# Shaping a minibinder interface against an archaeal oxidase family protein

The starting design is a helical minibinder of 69 residues that lays its first and third helices against an archaeal pyridoxamine 5'-phosphate oxidase family protein. All structures and binding effects described here come from computation rather than experiment.

Target sequence: METGEEILNFFSNSCEAGKPLVWIATTYRGEPHVVPVCFVKPVGSDKVLIANNFVAKTVKNILRGSKVALGAVKFADGYVGYMLKGRAEVLESGELFESIKRLVEEKTKGKRKPVSAILVHIEKIYSLKPGVERKRIS

Starting binder: NNKDERFEKLMLQMLNMVMDFMSEGDNPKARAMLESMRAQLRKGKEEGVDPQMLGLFQFMVDSMEDELD

This is the structural model for those sequences.
Amino acid sequence: METGEEILNFFSNSCEAGKPLVWIATTYRGEPHVVPVCFVKPVGSDKVLIANNFVAKTVKNILRGSKVALGAVKFADGYVGYMLKGRAEVLESGELFESIKRLVEEKTKGKRKPVSAILVHIEKIYSLKPGVERKRIS
Amino acid sequence: NNKDERFEKLMLQMLNMVMDFMSEGDNPKARAMLESMRAQLRKGKEEGVDPQMLGLFQFMVDSMEDELD
């Protein structure tokens, strides 16, 4: 039914009515941290790119070696959701960073100006749909 | 349904304002908007908004406030 790319597209365009809400989780010294994110962009079938407009603690945790998890849930269904787990890196320059910076600035009319981006290398995907086995993007 | 849709739209509008303020570094205004969102959550509970929606937005408000802390 769903391809890896279709599942990753579920995470995009959040923070709009009728679209999923998305959070990113990290840890530092056993302390978890969770914050909402809006601008998530799939990169191929095994990565997502997240704009950093205001998630300084998340970025700090990643730079200190944290892995990440992303969860997403759609209000309209209440039962459709996914979790992504993986490793992350922080981008402050380059084509991927500039591409999501342009997207965010266009969509927000310049009200949000990303200072970096988080590139997540997806290792595992989980579905919240009952009866669906956990799947990996290979 | 119609009540839930209006509540969702309002909460997302307010959340986007919080994110705008945080992106600009105006944390006092972001905190003030989060408090306004908490008031709307209490009102939504009294008006019978879907408890799952209330819970998810409460979680968003709490996680954003923790980011500011």

Target residues are labelled as such throughout; all others belong to the binder. On helix 1, L12 rests on the target loop at C15, E16 and A17, while D20 forms a salt bridge with target R112. Helix 3 sets M53, L56 and F57 against target F75, crosses target W23 with F59 and M60, and reaches target H33 with D66 and E67.

Each variant is compared with its parent sequence, the best design so far. Its substitutions are carried forward only if predicted binding improves.

## Helix 1 and its partners on helix 3

M22->L/S23->R/D66->G/E67->G probably causes a large loss in affinity. The model finds no reliable placement for this variant. In the parent sequence, D66 and E67 both hydrogen-bond to target H33. Glycine removes those side chains and may fray the helix, although the helix 1 substitutions could also contribute.

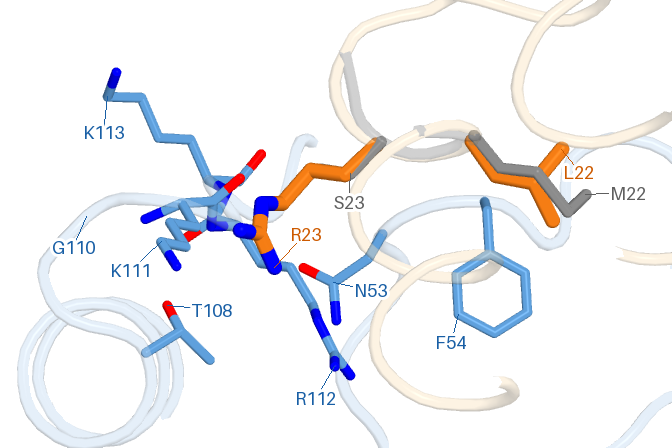
S23->R and M22->L, laid onto the parent pose near target F54 and R112, with old side chains gray, new ones orange and target residues blue. Here and below, any dashes link polar atoms that lie close in one sampled model; the discussion ignores those that don't recur across predictions.

Carrying E8->D/L12->K/E24->K/E67->Q, the binder is expected to attach far less firmly. Its position becomes uncertain, so new contacts cannot be read. Replacing a packed leucine with lysine while removing two negative charges may suit this surface poorly, since several basic target residues border it.

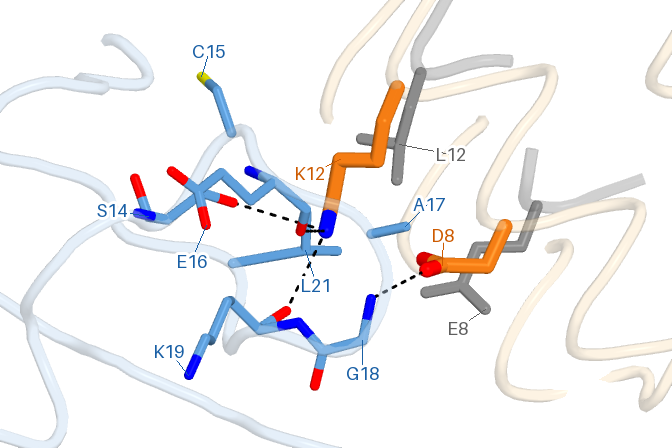
L12->K and E8->D beside target C15, E16, A17 and G18.

The complex bearing L12->R/F59->M is likely looser than that of the parent sequence. R12 makes hydrogen bonds to the backbone of target E16 and K19, but E8 loses its bond to target G18. M59 keeps the contact with target W23 and gives up target V34. The new polar contacts may not repay the cost of stripping water from arginine.

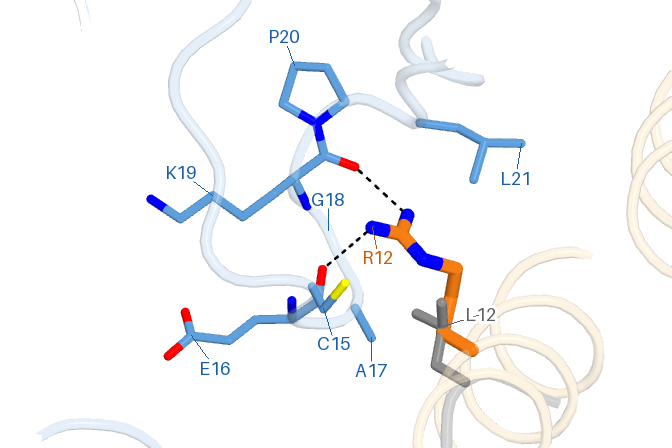
L12->R with target E16, A17, K19 and L21.

The predicted consequence of L12->F/D20->P is weakened binding. F12 retains the leucine's contacts and adds target L21, but P20 cannot form the salt bridge to target R112. Proline also lacks the amide hydrogen that a helix needs, so it may outweigh any benefit from extra packing.

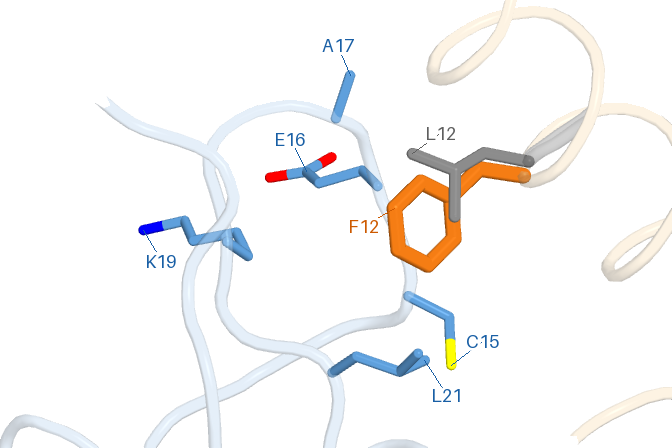
L12->F among target C15, E16, A17 and L21.

The modeled complex suggests that M19->L/M53->V loosens binding. L19 still meets target C38, F54 and R112 but no longer reaches target C15. V53 stays against target F75, though valine is shorter than methionine and less suited to helices. The two effects cannot be separated here.

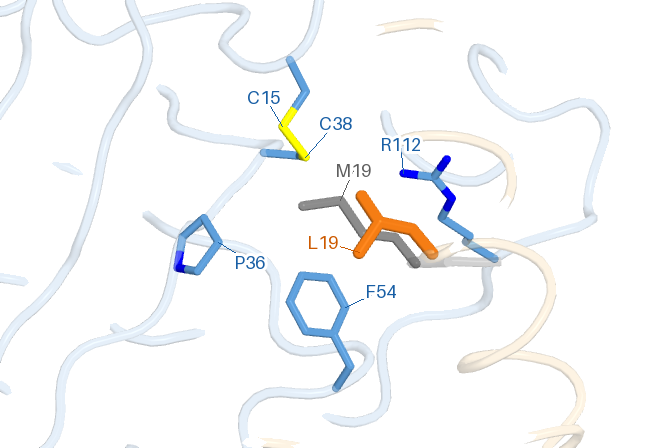
M19->L near target C15, C38, F54 and R112.

Versus the parent sequence, the E8->D/M19->I/E24->K/M60->S variant is probably the weaker binder. D8 loses target F75, and I19 loses target C15 and C38. Whereas M60 lies against target L21, W23 and P36, serine only grazes the last two. Thinner packing on both helices is a plausible cause.

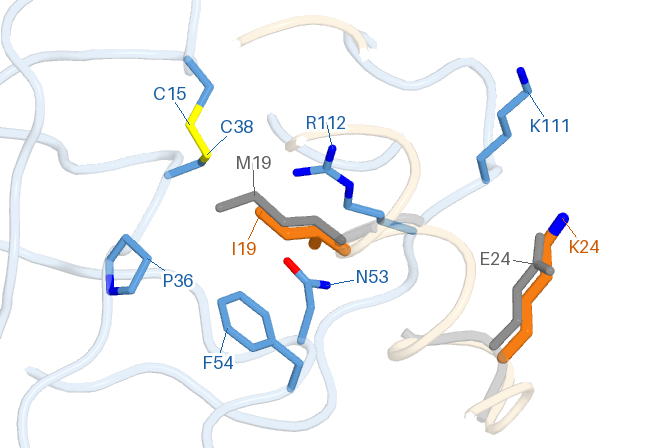
M19->I and E24->K with target F54, K111 and R112.

## The target's strands and neighboring loops

F57->Y/S63->T probably brings a gain in affinity. Residue 57 shifts from target F75 to target L21. Where S63 rests on target V34, T63 hydrogen-bonds to target W23 and packs against both that ring and target P36. Threonine's hydroxyl and methyl groups may suit this partly polar site, though either substitution could be responsible. Both enter the parent sequence.

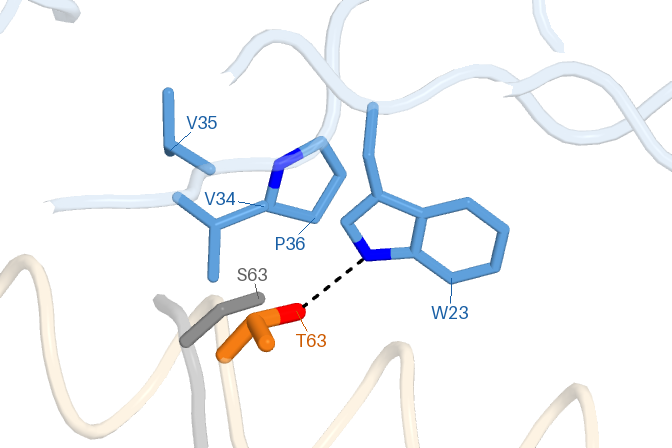
S63->T beside target W23, V34 and P36.

With L56->K/F59->M, the binder is predicted to hold the target much less firmly. No dependable bound arrangement emerges. In the parent sequence, L56 touches target L21 and V73, and F59 covers target W23. The variant puts a charge on this nonpolar patch and removes an aromatic ring, either of which could be costly.

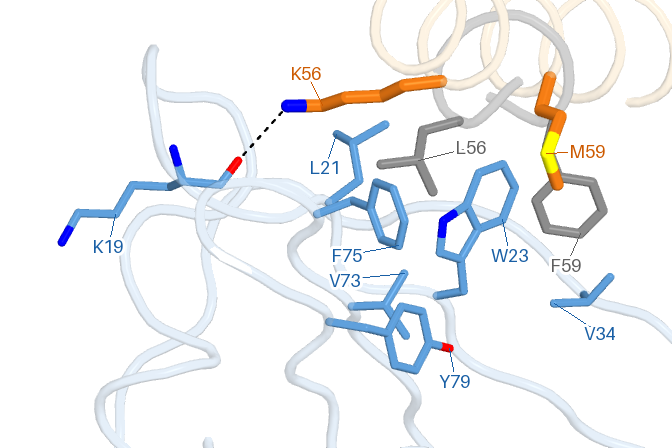
L56->K and F59->M near target L21, W23 and V73.

The complex formed with L15->F/E67->D is likely tighter. L15 reaches only target C15, whereas the larger F15 also meets target P36 and C38, apparently filling available space. D67 preserves the hydrogen bond to target H33 and adds packing against it, while losing a backbone bond to target K57. The pair is carried forward together.

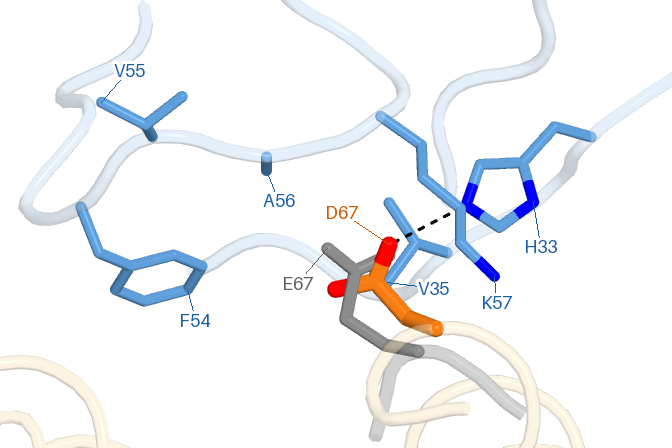
E67->D with target H33, V35 and K57.

For F15->L/D20->P/E24->R/L56->K, the computed consequence is greatly weakened binding. The binder cannot be placed with confidence. This variant withdraws the newly added ring, removes the salt bridge to target R112 and puts a charge at nonpolar position 56, so several liabilities probably accumulate.

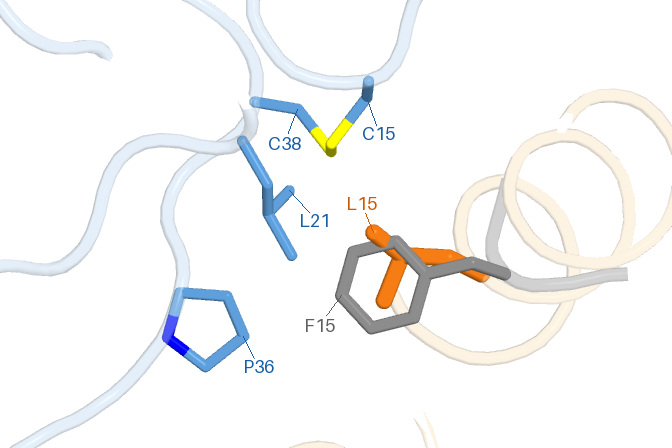
F15->L among target C15, L21, P36 and C38.

Modeling suggests that S23->Q/M53->Q loosens binding. Q23 keeps the serine's contact with target R112 and adds a hydrogen bond to the backbone of target K113. Q53, however, loses the methionine's contact with target F75 and finds no stable replacement, which seems the likelier source of the decline.

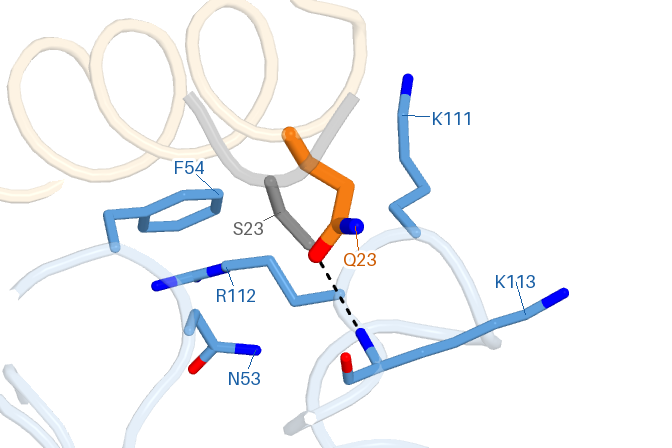
S23->Q near target N53, R112 and K113.

Against the parent sequence, the M19->L/S23->Q/E35->D/Y57->F variant is probably the stronger binder. Q23 hydrogen-bonds to target N53 and the backbone of target K113, while F57 keeps target L21 and regains target F75. L19 exchanges target F54 for target C38, and position 35 has no lasting contact before or after. All four substitutions join the parent sequence. Both L19 and Q23 also appear in losing variants, a reminder that a group's outcome need not apply to each member.

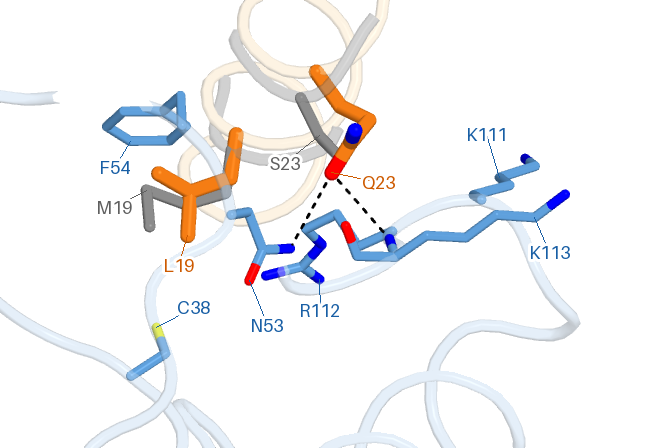
S23->Q and M19->L with target C38, N53, R112 and K113.

## The nonpolar center and the end of helix 3

F15->G/L19->Y/M22->F/D67->L probably means a steep loss in affinity. The model settles on no clear pose. Glycine removes the ring that lies on target C15, P36 and C38, and leucine cannot reproduce the aspartate's hydrogen bond to target H33. The two new aromatic residues may also crowd the interface.

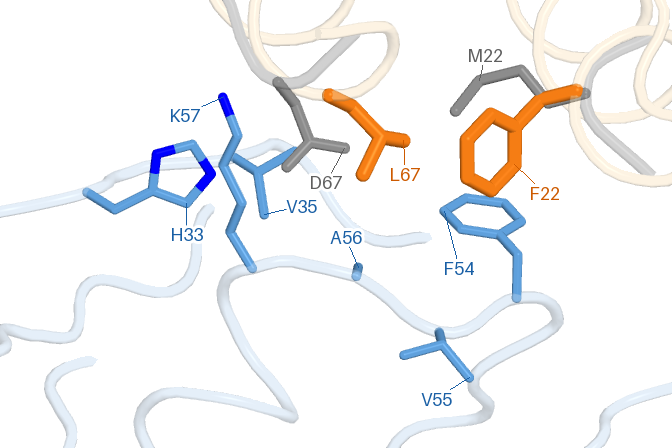
D67->L and M22->F, laid onto the parent pose near target H33, V35 and F54.

Carrying F59->I/M60->W, the binder is expected to attach far less firmly. I59 still touches target W23, and W60 extends from the methionine's partner, target P36, to target C15, L21, V22 and W23. These contacts do not explain the loss, although the bulky tryptophan may strain the fit.

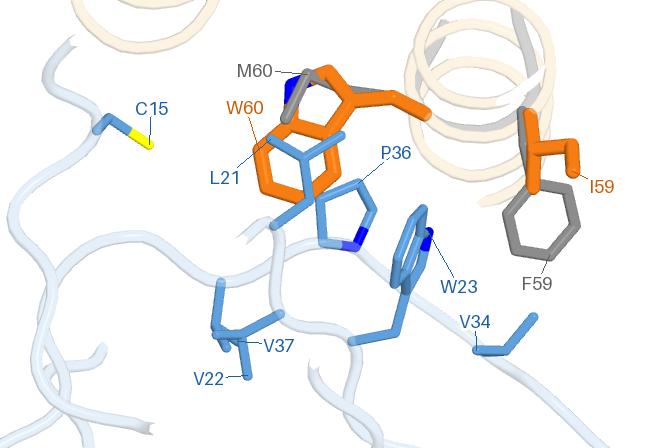
M60->W and F59->I against target L21, W23 and P36.

The complex bearing Q52->L/M64->T is likely about as tight as that of the parent sequence. L52 meets target Y79 just as glutamine does. M64 lies on target V35 and P36, whereas T64 merely brushes the proline. These positions may be tolerant, or the effects may cancel; neither substitution is kept.

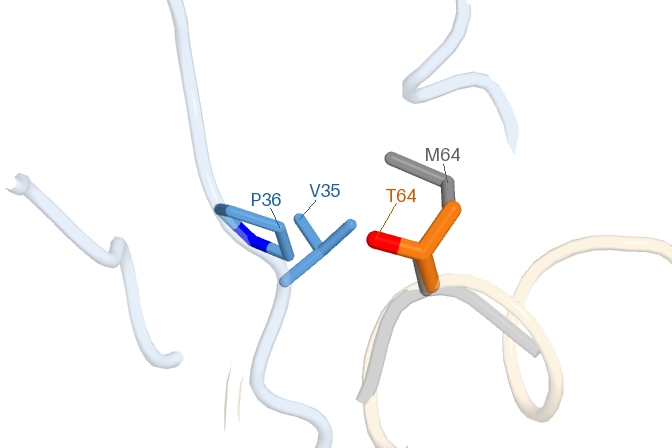
M64->T beside target V35 and P36.

The predicted consequence of F59->P/D67->E is sharply weakened binding. E67 retains the hydrogen bond to target H33 but loses packing on it. P59 still touches target W23, while E8 and M53 lose target F75. Proline in the middle of helix 3 may disturb the backbone that presents this whole face.

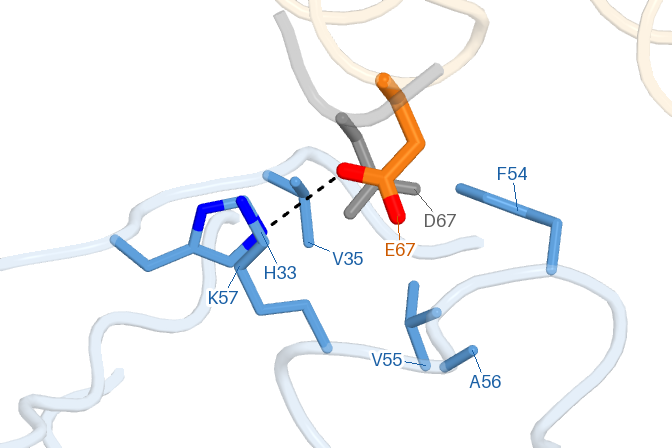
D67->E near target H33, V35 and K57.

## The flanking target loops

The model suggests that F15->D/Q23->F greatly loosens binding. It yields no trustworthy bound structure. Both substitutions appear to mismatch their surroundings: aspartate brings charge to the nonpolar site at target P36, and phenylalanine cannot make the glutamine's hydrogen bonds to target N53 and K113.

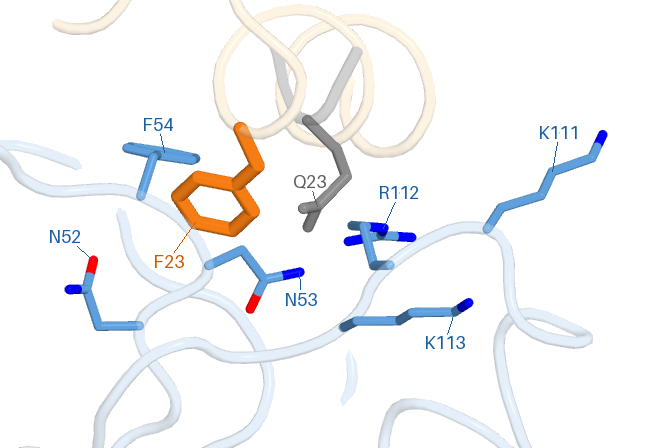
Q23->F, laid onto the parent pose beside target N53, R112 and K113.

Versus the parent sequence, the Q23->K/F57->R variant is probably a much weaker binder. Its placement is unresolved. K23 would bring positive charge close to target K111, R112 and K113, while R57 would replace the ring between target L21 and F75. Repulsion and lost packing are both plausible.

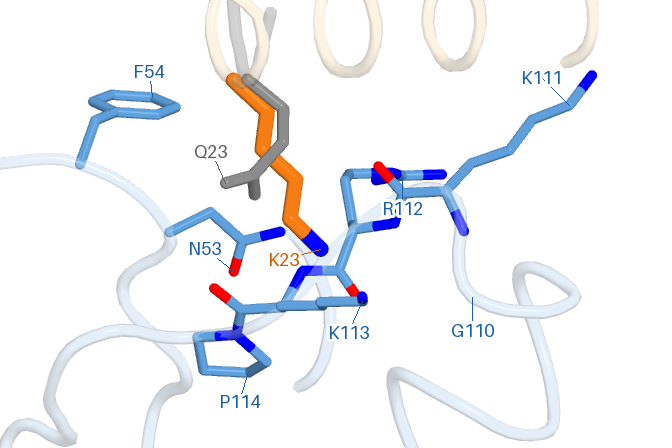
Q23->K, laid onto the parent pose near target N53, K111, R112 and K113.

L12->M/L19->E/F57->I/M64->I probably produces a large loss in affinity. E19 gains a salt bridge to target R112, and M12 trades target A17 for target L21. I57 loses target L21 and scarcely reaches target F75, while I64 loses target V35. The new ion pair apparently cannot offset poorer packing and the cost of partly burying a charge.

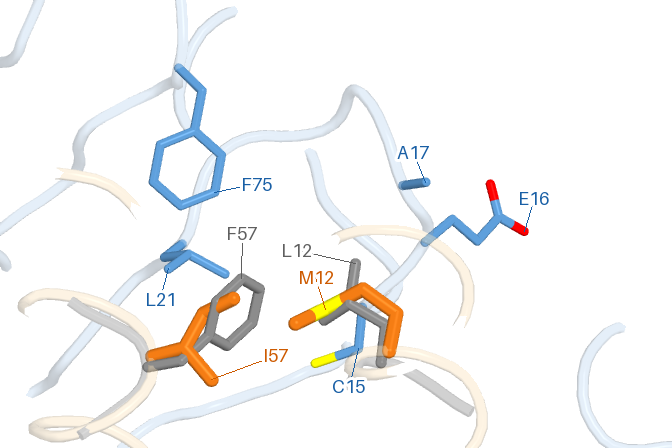
L12->M and F57->I with target C15, E16, L21 and F75.

## The whole interface

The best design carries L15->F/M19->L/S23->Q/E35->D/S63->T/E67->D, with position 57 restored to its original phenylalanine. It is predicted to bind far better than the starting design, and its interface is modeled with confidence.

Final binder: NNKDERFEKLMLQMFNMVLDFMQEGDNPKARAMLDSMRAQLRKGKEEGVDPQMLGLFQFMVDTMEDDLD

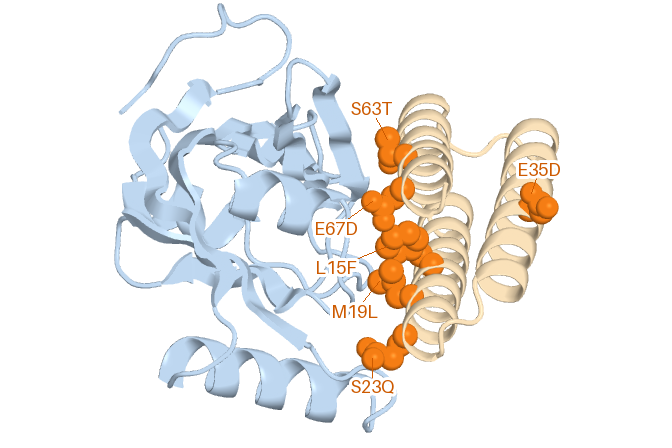
The final complex, with the target pale blue, the binder pale orange and side chains that differ from the start as orange spheres.

The predictions favor a nonpolar center spread across two intact helices. Helix 1 supplies L12, F15 and L19 around target C15, P36 and C38. Helix 3 supplies M53, L56 and F57 around target F75, an aromatic F59 on target W23, and a flexible M60 on target P36. Positions 52 and 64 appear more forgiving.

At the edges, the favored side chains are polar: an acidic D20 for target R112, a neutral Q23 for target N53 and the target K113 backbone, a hydroxyl-bearing T63 for target W23, and a short acidic D67 for target H33. Because every variant combines substitutions, these individual preferences remain inferences.

The predictions disfavor proline or glycine in the contacting helices, charges at positions 12, 15, 56 and 57, basic residues at position 23, and very small or very bulky residues at position 60. Added contacts appear most useful when the existing packing and helical backbone are preserved.